Client: The target is the probable chorismate pyruvate-lyase of Coxiella burnetii.

Target sequence: MKKQLFWAPQNEIPSTLWTANERSWLTHPGSLTQRLRKTTDGQIQHHLLREVFDAPVDEETQLLGISQPELALIREIEWRYFESLWVAGRVVIPKKTLEREGSPLNHIGERSLGDILFANAKFTRGDLEFRQITADHPYYFYVKEIANGSCIWARRSLFYFERDPLLVSEIFSPALFLESSVSND

Starting binder: MTLDELIEEMERKGRDYANSDPEEILRLLRELLREAGKEFPEIAAEKEREFRRPPSALMAQFIRHEIKVYVEEERARRGGGRR

The two are predicted to dock like this:
């Protein structure tokens, strides 16, 4: 069985690797936050799990164009529908992006970053990339209790405040795909 | 507080940044710059020149880290100096 074990744009992912429902969620062009709220009639819950100054993983530093030993502001969040983890989120914001005058990223707090990114015209979005993650990838940590050894879909994209990047990565629990298809009307 | 104690206290707040008081972080940065200026005046002056206005608490954590890296490197150079 083939797996997508490296980051690739949508047009490079064989259509047999994901269901229509998986593709619809993963490739959603707008705000994932708004879609989660609409799908759950506002019952989806956002939790900020951690906000820390730490070193990004190597693939993140390469994508963001930053070098060791630079720190970034790292946000880790989850979206839960009742007890079910639907999405784990990881946001990596370099110093240069936080320094930009007028940046709203200095005071995110408990809010969904998606509400900030899609409300401010100074943000632009880079292309989405997708992969499946397995136990050997650092992002597996966020879903290991629900993954039970299986591989899990993730997406990532850069956003830019003016010209300075931040990285948004989202790890999609199988529960989302199962539970959203049952309640999808 | 000593330079090292100030660095450690600010690091503790950075590991739990969401629950940390931004005004306390800024107070610690002012003390850090003062203490760093006693032994490492170049890095203290550099960071003060880079920020013509008081930095945000977010920027304060980056400044602290940059000072820590400088101090560690400079101490290694001085302690491991050629003899």
């Amino acid at each position: 069985m083939k797996k997508q074990l490296f980051w690739a744009p949508q047009n490079e992912i064989p259509s047999t690797l994901w269901t229509a429902n998986e593709r619809s969620w993963l490739t959603h062009p707008g705000s994932l936050t708004q879609r989660l709220r609409k799908t759950t009639d506002g019952q989806i819950q956002h939790h900020l799990l951690r906000e820390v100054f730490d070193a990004p993983v190597d693939e993140e530093t390469q994508l963001l164009g930053i070098s060791q030993p630079e720190l970034a502001l790292i946000r880790e969040i989850e979206w839960r529908y009742f007890e079910s983890l639907w999405v784990a989120g990881r946001v990596v914001i370099p110093k240069k992006t936080l320094e930009r005058e007028g940046s709203p990223l200095n005071h995110i707090g408990e809010r969904s970053l998606g509400d900030i990114l899609f409300a401010n015209a100074k943000f632009t979005r880079g292309d989405l990339e997708f992969r499946q993650i397995t136990a050997d990838h650092p992002y597996y940590f966020y879903v290991k209790e629900i993954a039970n050894g299986s591989c899990i879909w993730a997406r990532r994209s850069l956003f830019y405040f003016e010209r300075d990047p931040l990285l948004v990565s989202e790890i999609f629990s199988p529960a989302l795909f199962l539970e959203s298809s049952v309640s999808n009307d | 507080m000593t330079l090292d104690e100030l660095i450690e206290e600010m690091e503790r707040k950075g590991r739990d940044y969401a629950n940390s008081d931004p005004e306390e972080i800024l107070r610690l940065l002012r003390e850090l710059l003062r203490e760093a200026g006693k032994e490492f005046p170049e890095i203290a002056a550099e960071k003060e020149r880079e920020f013509r206005r008081p930095p945000s608490a977010l920027m304060a954590q980056f400044i602290r880290h940059e000072i820590k890296v400088y101090v560690e490197e400079e101490r290694a150079r001085r302690g491991g100096g050629r003899r």

Consultant: Every structure and binding outcome here comes from a predictive model, not from measurement.

Client: What does the binder mutant A18H+H65R do?

Consultant: Loop residue A18 grazes target L48 and E51. H65, in helix 4, rests against target L71 and hydrogen-bonds to the P69 backbone. The mutant is predicted to bind far worse. It has no reliable pose, so contacts cannot explain the loss. The starting design remains the template on which mutations are made.

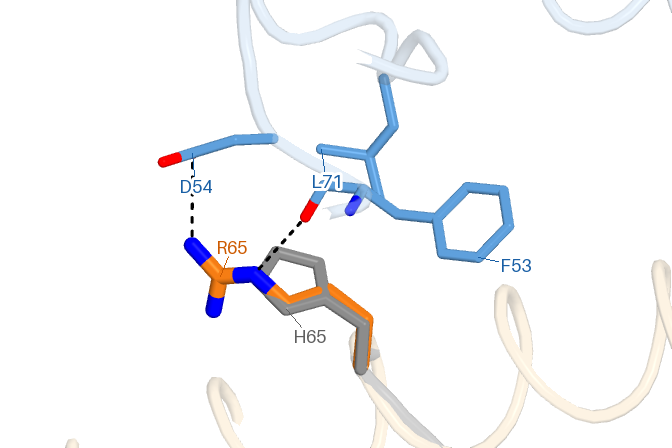
H65R near target F53, D54 and L71, with the old binder overlaid on the new pose, the old side chain gray, the new orange and target residues blue. Only one of the repeated predictions is pictured each time, with dashes for its possible hydrogen bonds; the text counts only contacts that most of the models share.

Client: And Y17F+P54L?

Consultant: Both sit in loops. Y17 lies against target E51 and F53, pairing backbones with E51, while P54 makes no lasting contact. Computed binding goes up sharply, and this becomes the template. F17 keeps the tyrosine's contacts and L54 reaches target E99, although binder E50 now lies near that like charge. Replacing the rigid proline may help the loop settle, but neither mutation can be credited alone.

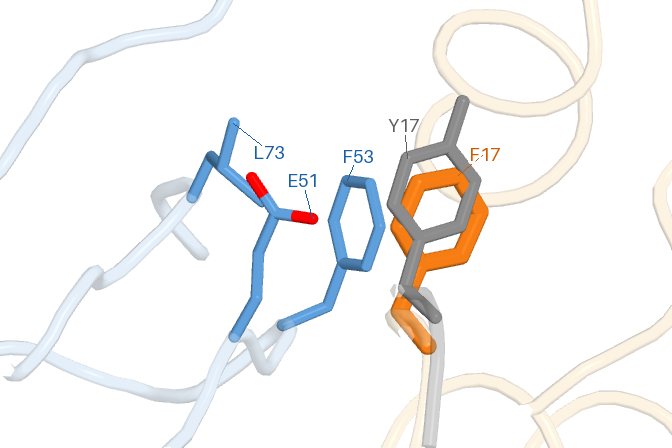
Y17F beside target E51, F53 and L73.

Client: What about R15I+R64A?

Consultant: R15, in helix 1, brushes target V52, and R64, in helix 4, brushes target L71. The result is a predicted loss, so the template stays. I15 skims target E51 and V52, A64 has no stable contact, and binder F17 loses its backbone bond to E51. That disrupted pairing may be the cost.

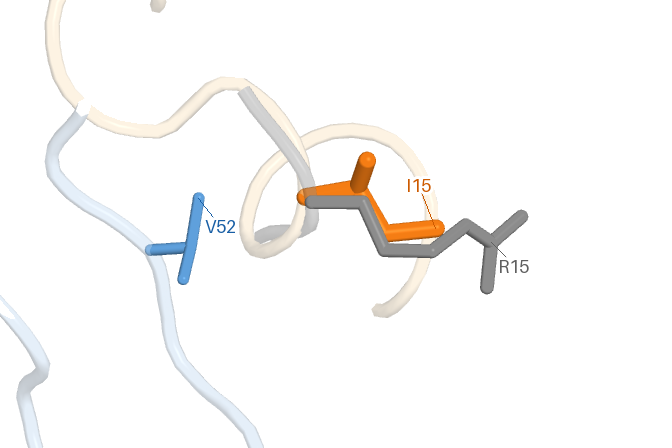
R15I beside target V52.

Client: How does L58I fare?

Consultant: L58, in helix 4, nestles against target F53, L73 and N106. The mutant is predicted to bind better and becomes the template. I58 keeps F53 and N106 but trades L73 for target L98. Branching nearer the backbone probably fits this largely nonpolar patch better.

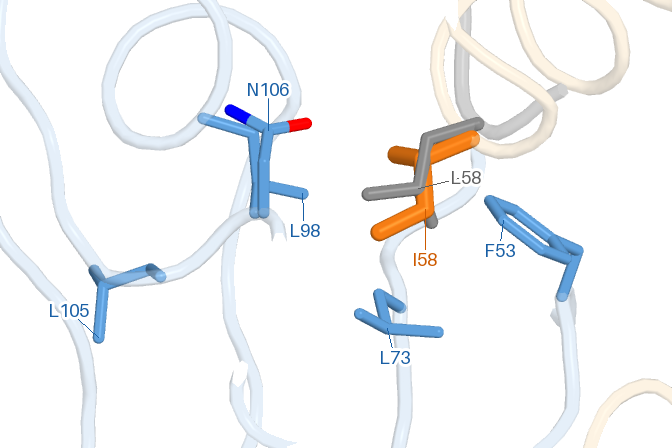
L58I among target F53, L73, L98 and N106.

Client: And I58Q+R64I?

Consultant: I58 touches target F53, L98 and N106, while R64 grazes target L71. Computed binding goes down steeply, and both mutations are dropped. Q58 hydrogen-bonds to the N106 backbone but leaves L98, and I64 makes no lasting contact. A polar amide probably suits this greasy patch poorly, despite new bonds elsewhere, though its effect is not isolated.

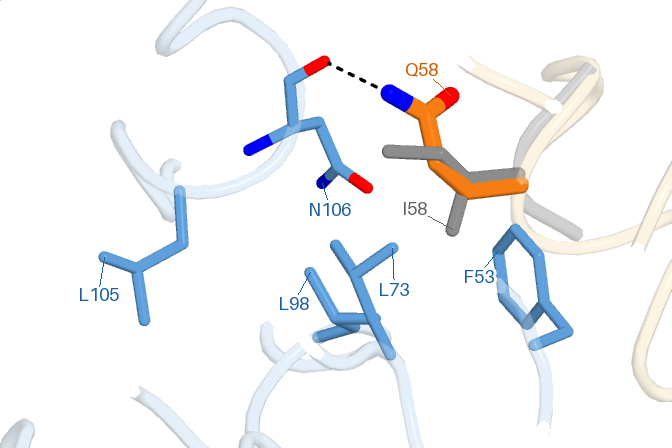
I58Q among target F53, L73, L98 and N106.

Client: What happens with M59Q+F62W?

Consultant: Both are in helix 4. M59 leans on target K95 and E99, and F62 on target F53, A72, K95 and L98. The predicted loss is large, so the template is kept. No trustworthy pose emerges. Tryptophan may be too bulky or glutamine too polar, but that is conjecture.

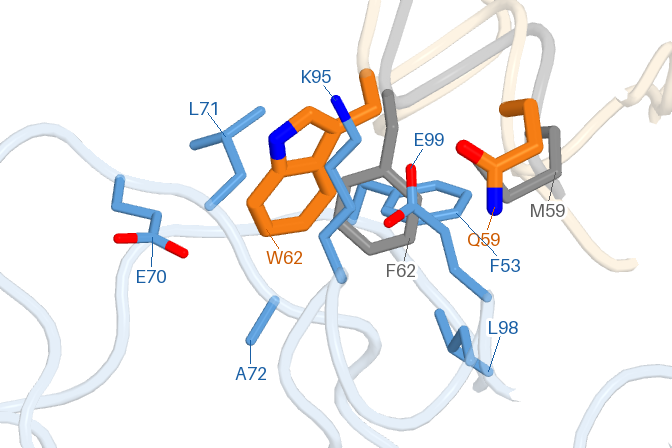
M59Q+F62W with target F53, A72, K95, L98 and E99.

Client: What does V69I do?

Consultant: V69, in helix 4, contacts target P69. Computed binding is about the same, and valine stays. I69 also meets P69, suggesting either side chain suffices. Added contacts elsewhere bring no clear benefit.

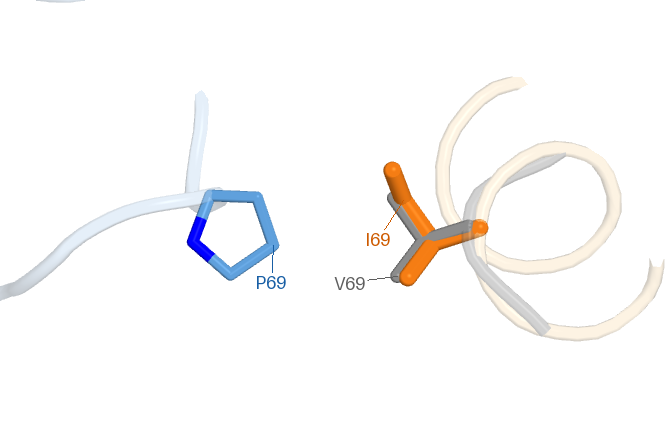
V69I beside target P69.

Client: And E42D+Q61M?

Consultant: E42, in helix 3, has no regular target partner, while Q61, in helix 4, lies against target F53. Predicted binding hardly moves, leaving the template as it is. D42 remains unengaged and M61 still meets F53, so the amide seems dispensable. Contacts gained and lost elsewhere may cancel.

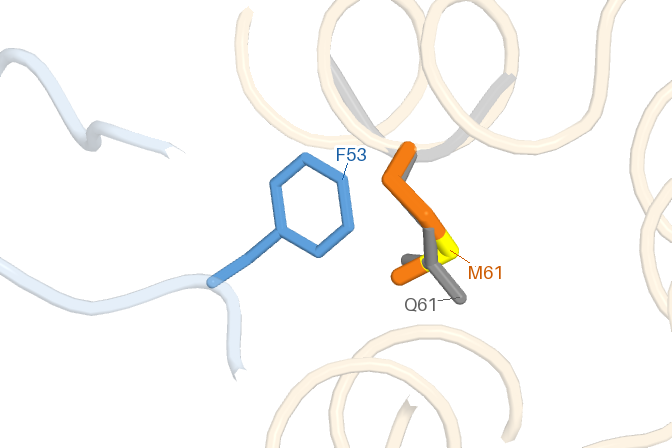
Q61M beside target F53.

Client: How about F17Y+E66D?

Consultant: F17 touches target E51 and F53, with its backbone bond to E51. E66, in helix 4, lies along target K95 and forms a salt bridge with it. This mutant is predicted to bind worse and is set aside. Y17 preserves the contacts, while D66 keeps the bridge but loses the packing. Binder H65 loses its bond to target P69, and binder V69 its packing there. The shorter acid may shift the helix, or the restored hydroxyl may be unfavorable.

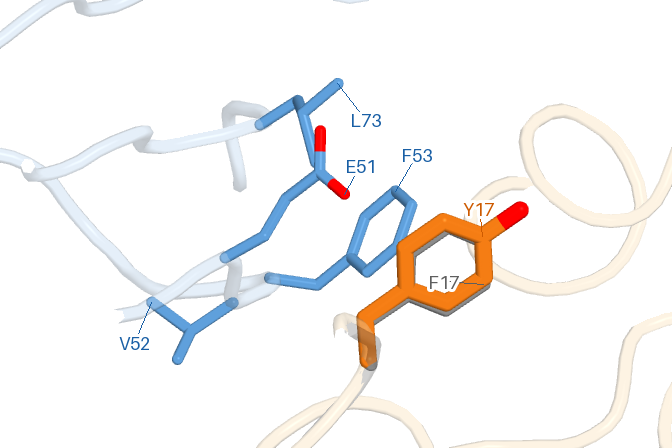
F17Y beside target E51, V52, F53 and L73.

Client: What about L54H?

Consultant: L54 rests on target E99. Computed binding is essentially unchanged, so leucine stays. H54 only skims E99, suggesting that close packing here matters little.

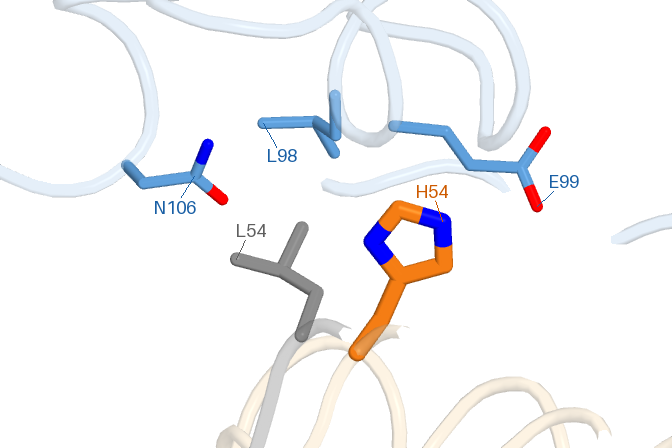
L54H near target L98, E99 and N106.

Client: And L54Q?

Consultant: This replaces the same leucine against target E99. There is no clear predicted gain or loss, and the template holds. Q54 keeps that contact and hydrogen-bonds to the target L98 backbone. The new bond may merely replace one with water.

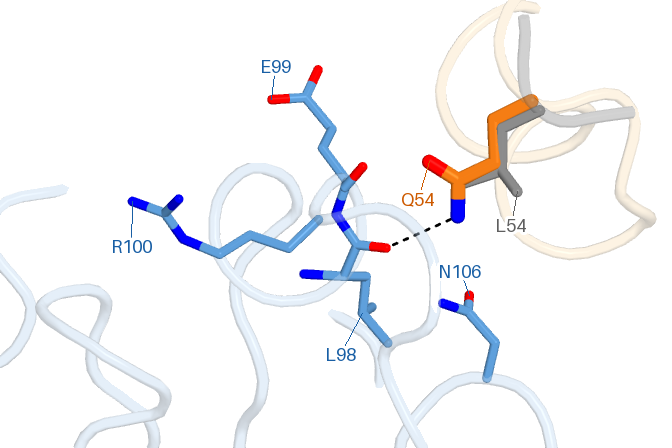
L54Q near target L98, E99, R100 and N106.

Client: What does R64L do?

Consultant: R64 makes only glancing contact with target L71. Predicted binding stays about level, so arginine is retained. L64 finds no steady partner, and although contacts shift elsewhere, this position appears peripheral.

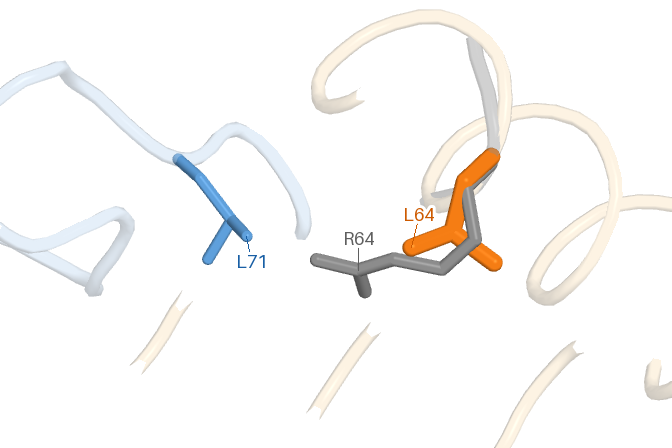
R64L beside target L71.

Client: How does L54H+H65I fare?

Consultant: L54 meets target E99, while H65 touches target L71 and bonds to the P69 backbone. Computed binding goes far down, and the template stays. H54 lies against E99 and I65 against L71, but isoleucine cannot supply the hydrogen bond. Binder G14 also loses its backbone bond to target F53, and binder V69 leaves P69. Since L54H alone is neutral, H65I is the likely cause.

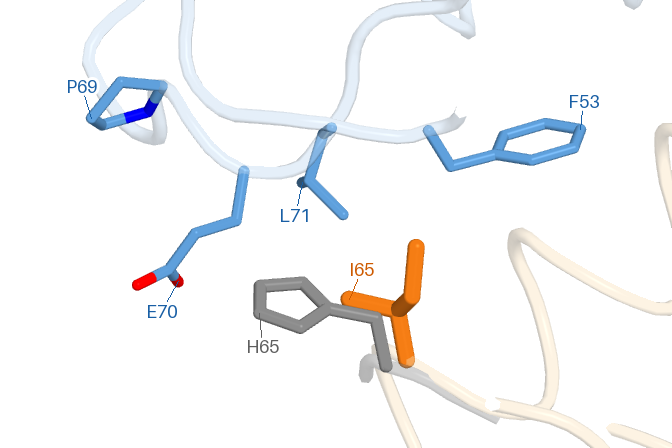
H65I among target F53, P69, E70 and L71.

Client: And F17R+A18L?

Consultant: F17 lies against target E51 and F53, and A18 grazes target L48 and E51. The mutant is predicted to bind about as well, and is not adopted. R17 keeps the packing and backbone bond, adding a salt bridge to E51, while L18 reaches target L48, L49 and R50. Binder R15 takes over from G14 in pairing with F53, but nears the positive R50, and binder I58 loses target L98. These changes may offset each other.

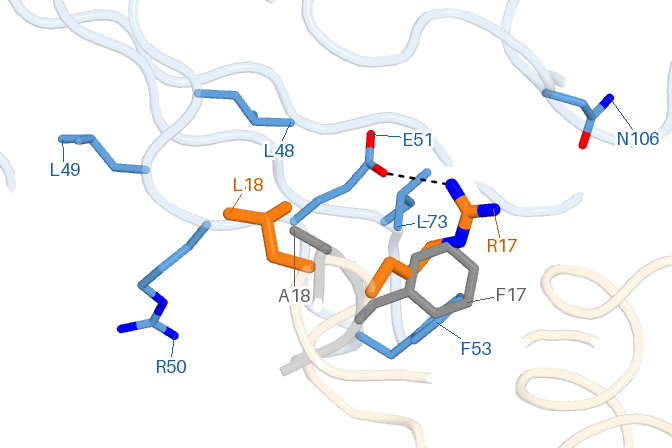
F17R+A18L with target L48, L49, R50, E51 and F53.

Client: What about R15K+S56N?

Consultant: R15 brushes target V52, and loop residue S56 brushes target N106. There is a slight predicted gain, making this the template. K15 lightly touches target E51, V52 and F53, and N56 still only grazes N106. Such faint contacts do not explain the gain.

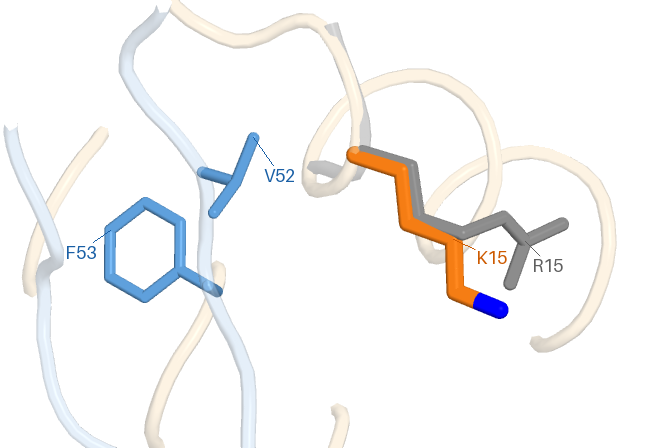
R15K beside target V52 and F53.

Client: Which design is best overall?

Consultant: The one carrying R15K+Y17F+P54L+S56N+L58I, which has a confidently modelled interface and is predicted to bind far better than the start.

Final binder: MTLDELIEEMERKGKDFANSDPEEILRLLRELLREAGKEFPEIAAEKEREFRRLPNAIMAQFIRHEIKVYVEEERARRGGGRR

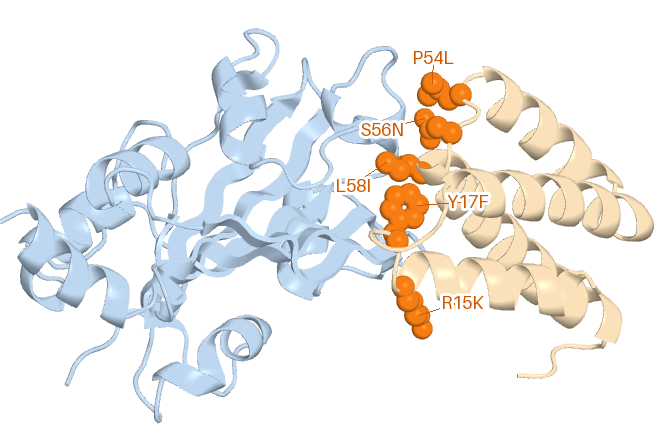
The final complex, with the target pale blue, the binder pale orange and side chains that differ from the start as orange spheres.

Client: What does this target want from a binder?

Consultant: The predictions favor nonpolar packing around target F53 and L98, supplied by binder I58 and F62, with isoleucine preferred to leucine at 58. Along the same helix they favor H65, which bonds to the target P69 backbone, and probably the longer acid E66 against target K95. Binder G14 and F17 pair backbones with the target strand at F53 and E51, and position 17 seems to suit a side chain large enough to lie across both.

Binder position 54 accepts leucine, histidine or glutamine, and 61, 64 and 69 show some latitude. The predictions argue against replacing H65. They also disfavor glutamine at 58 or 59, tryptophan at 62, aspartate at 66 and R15I+R64A, though that evidence comes from paired mutations. Extra hydrogen bonds or salt bridges do not reliably raise computed binding, so preserve the central packing and backbone pairing first.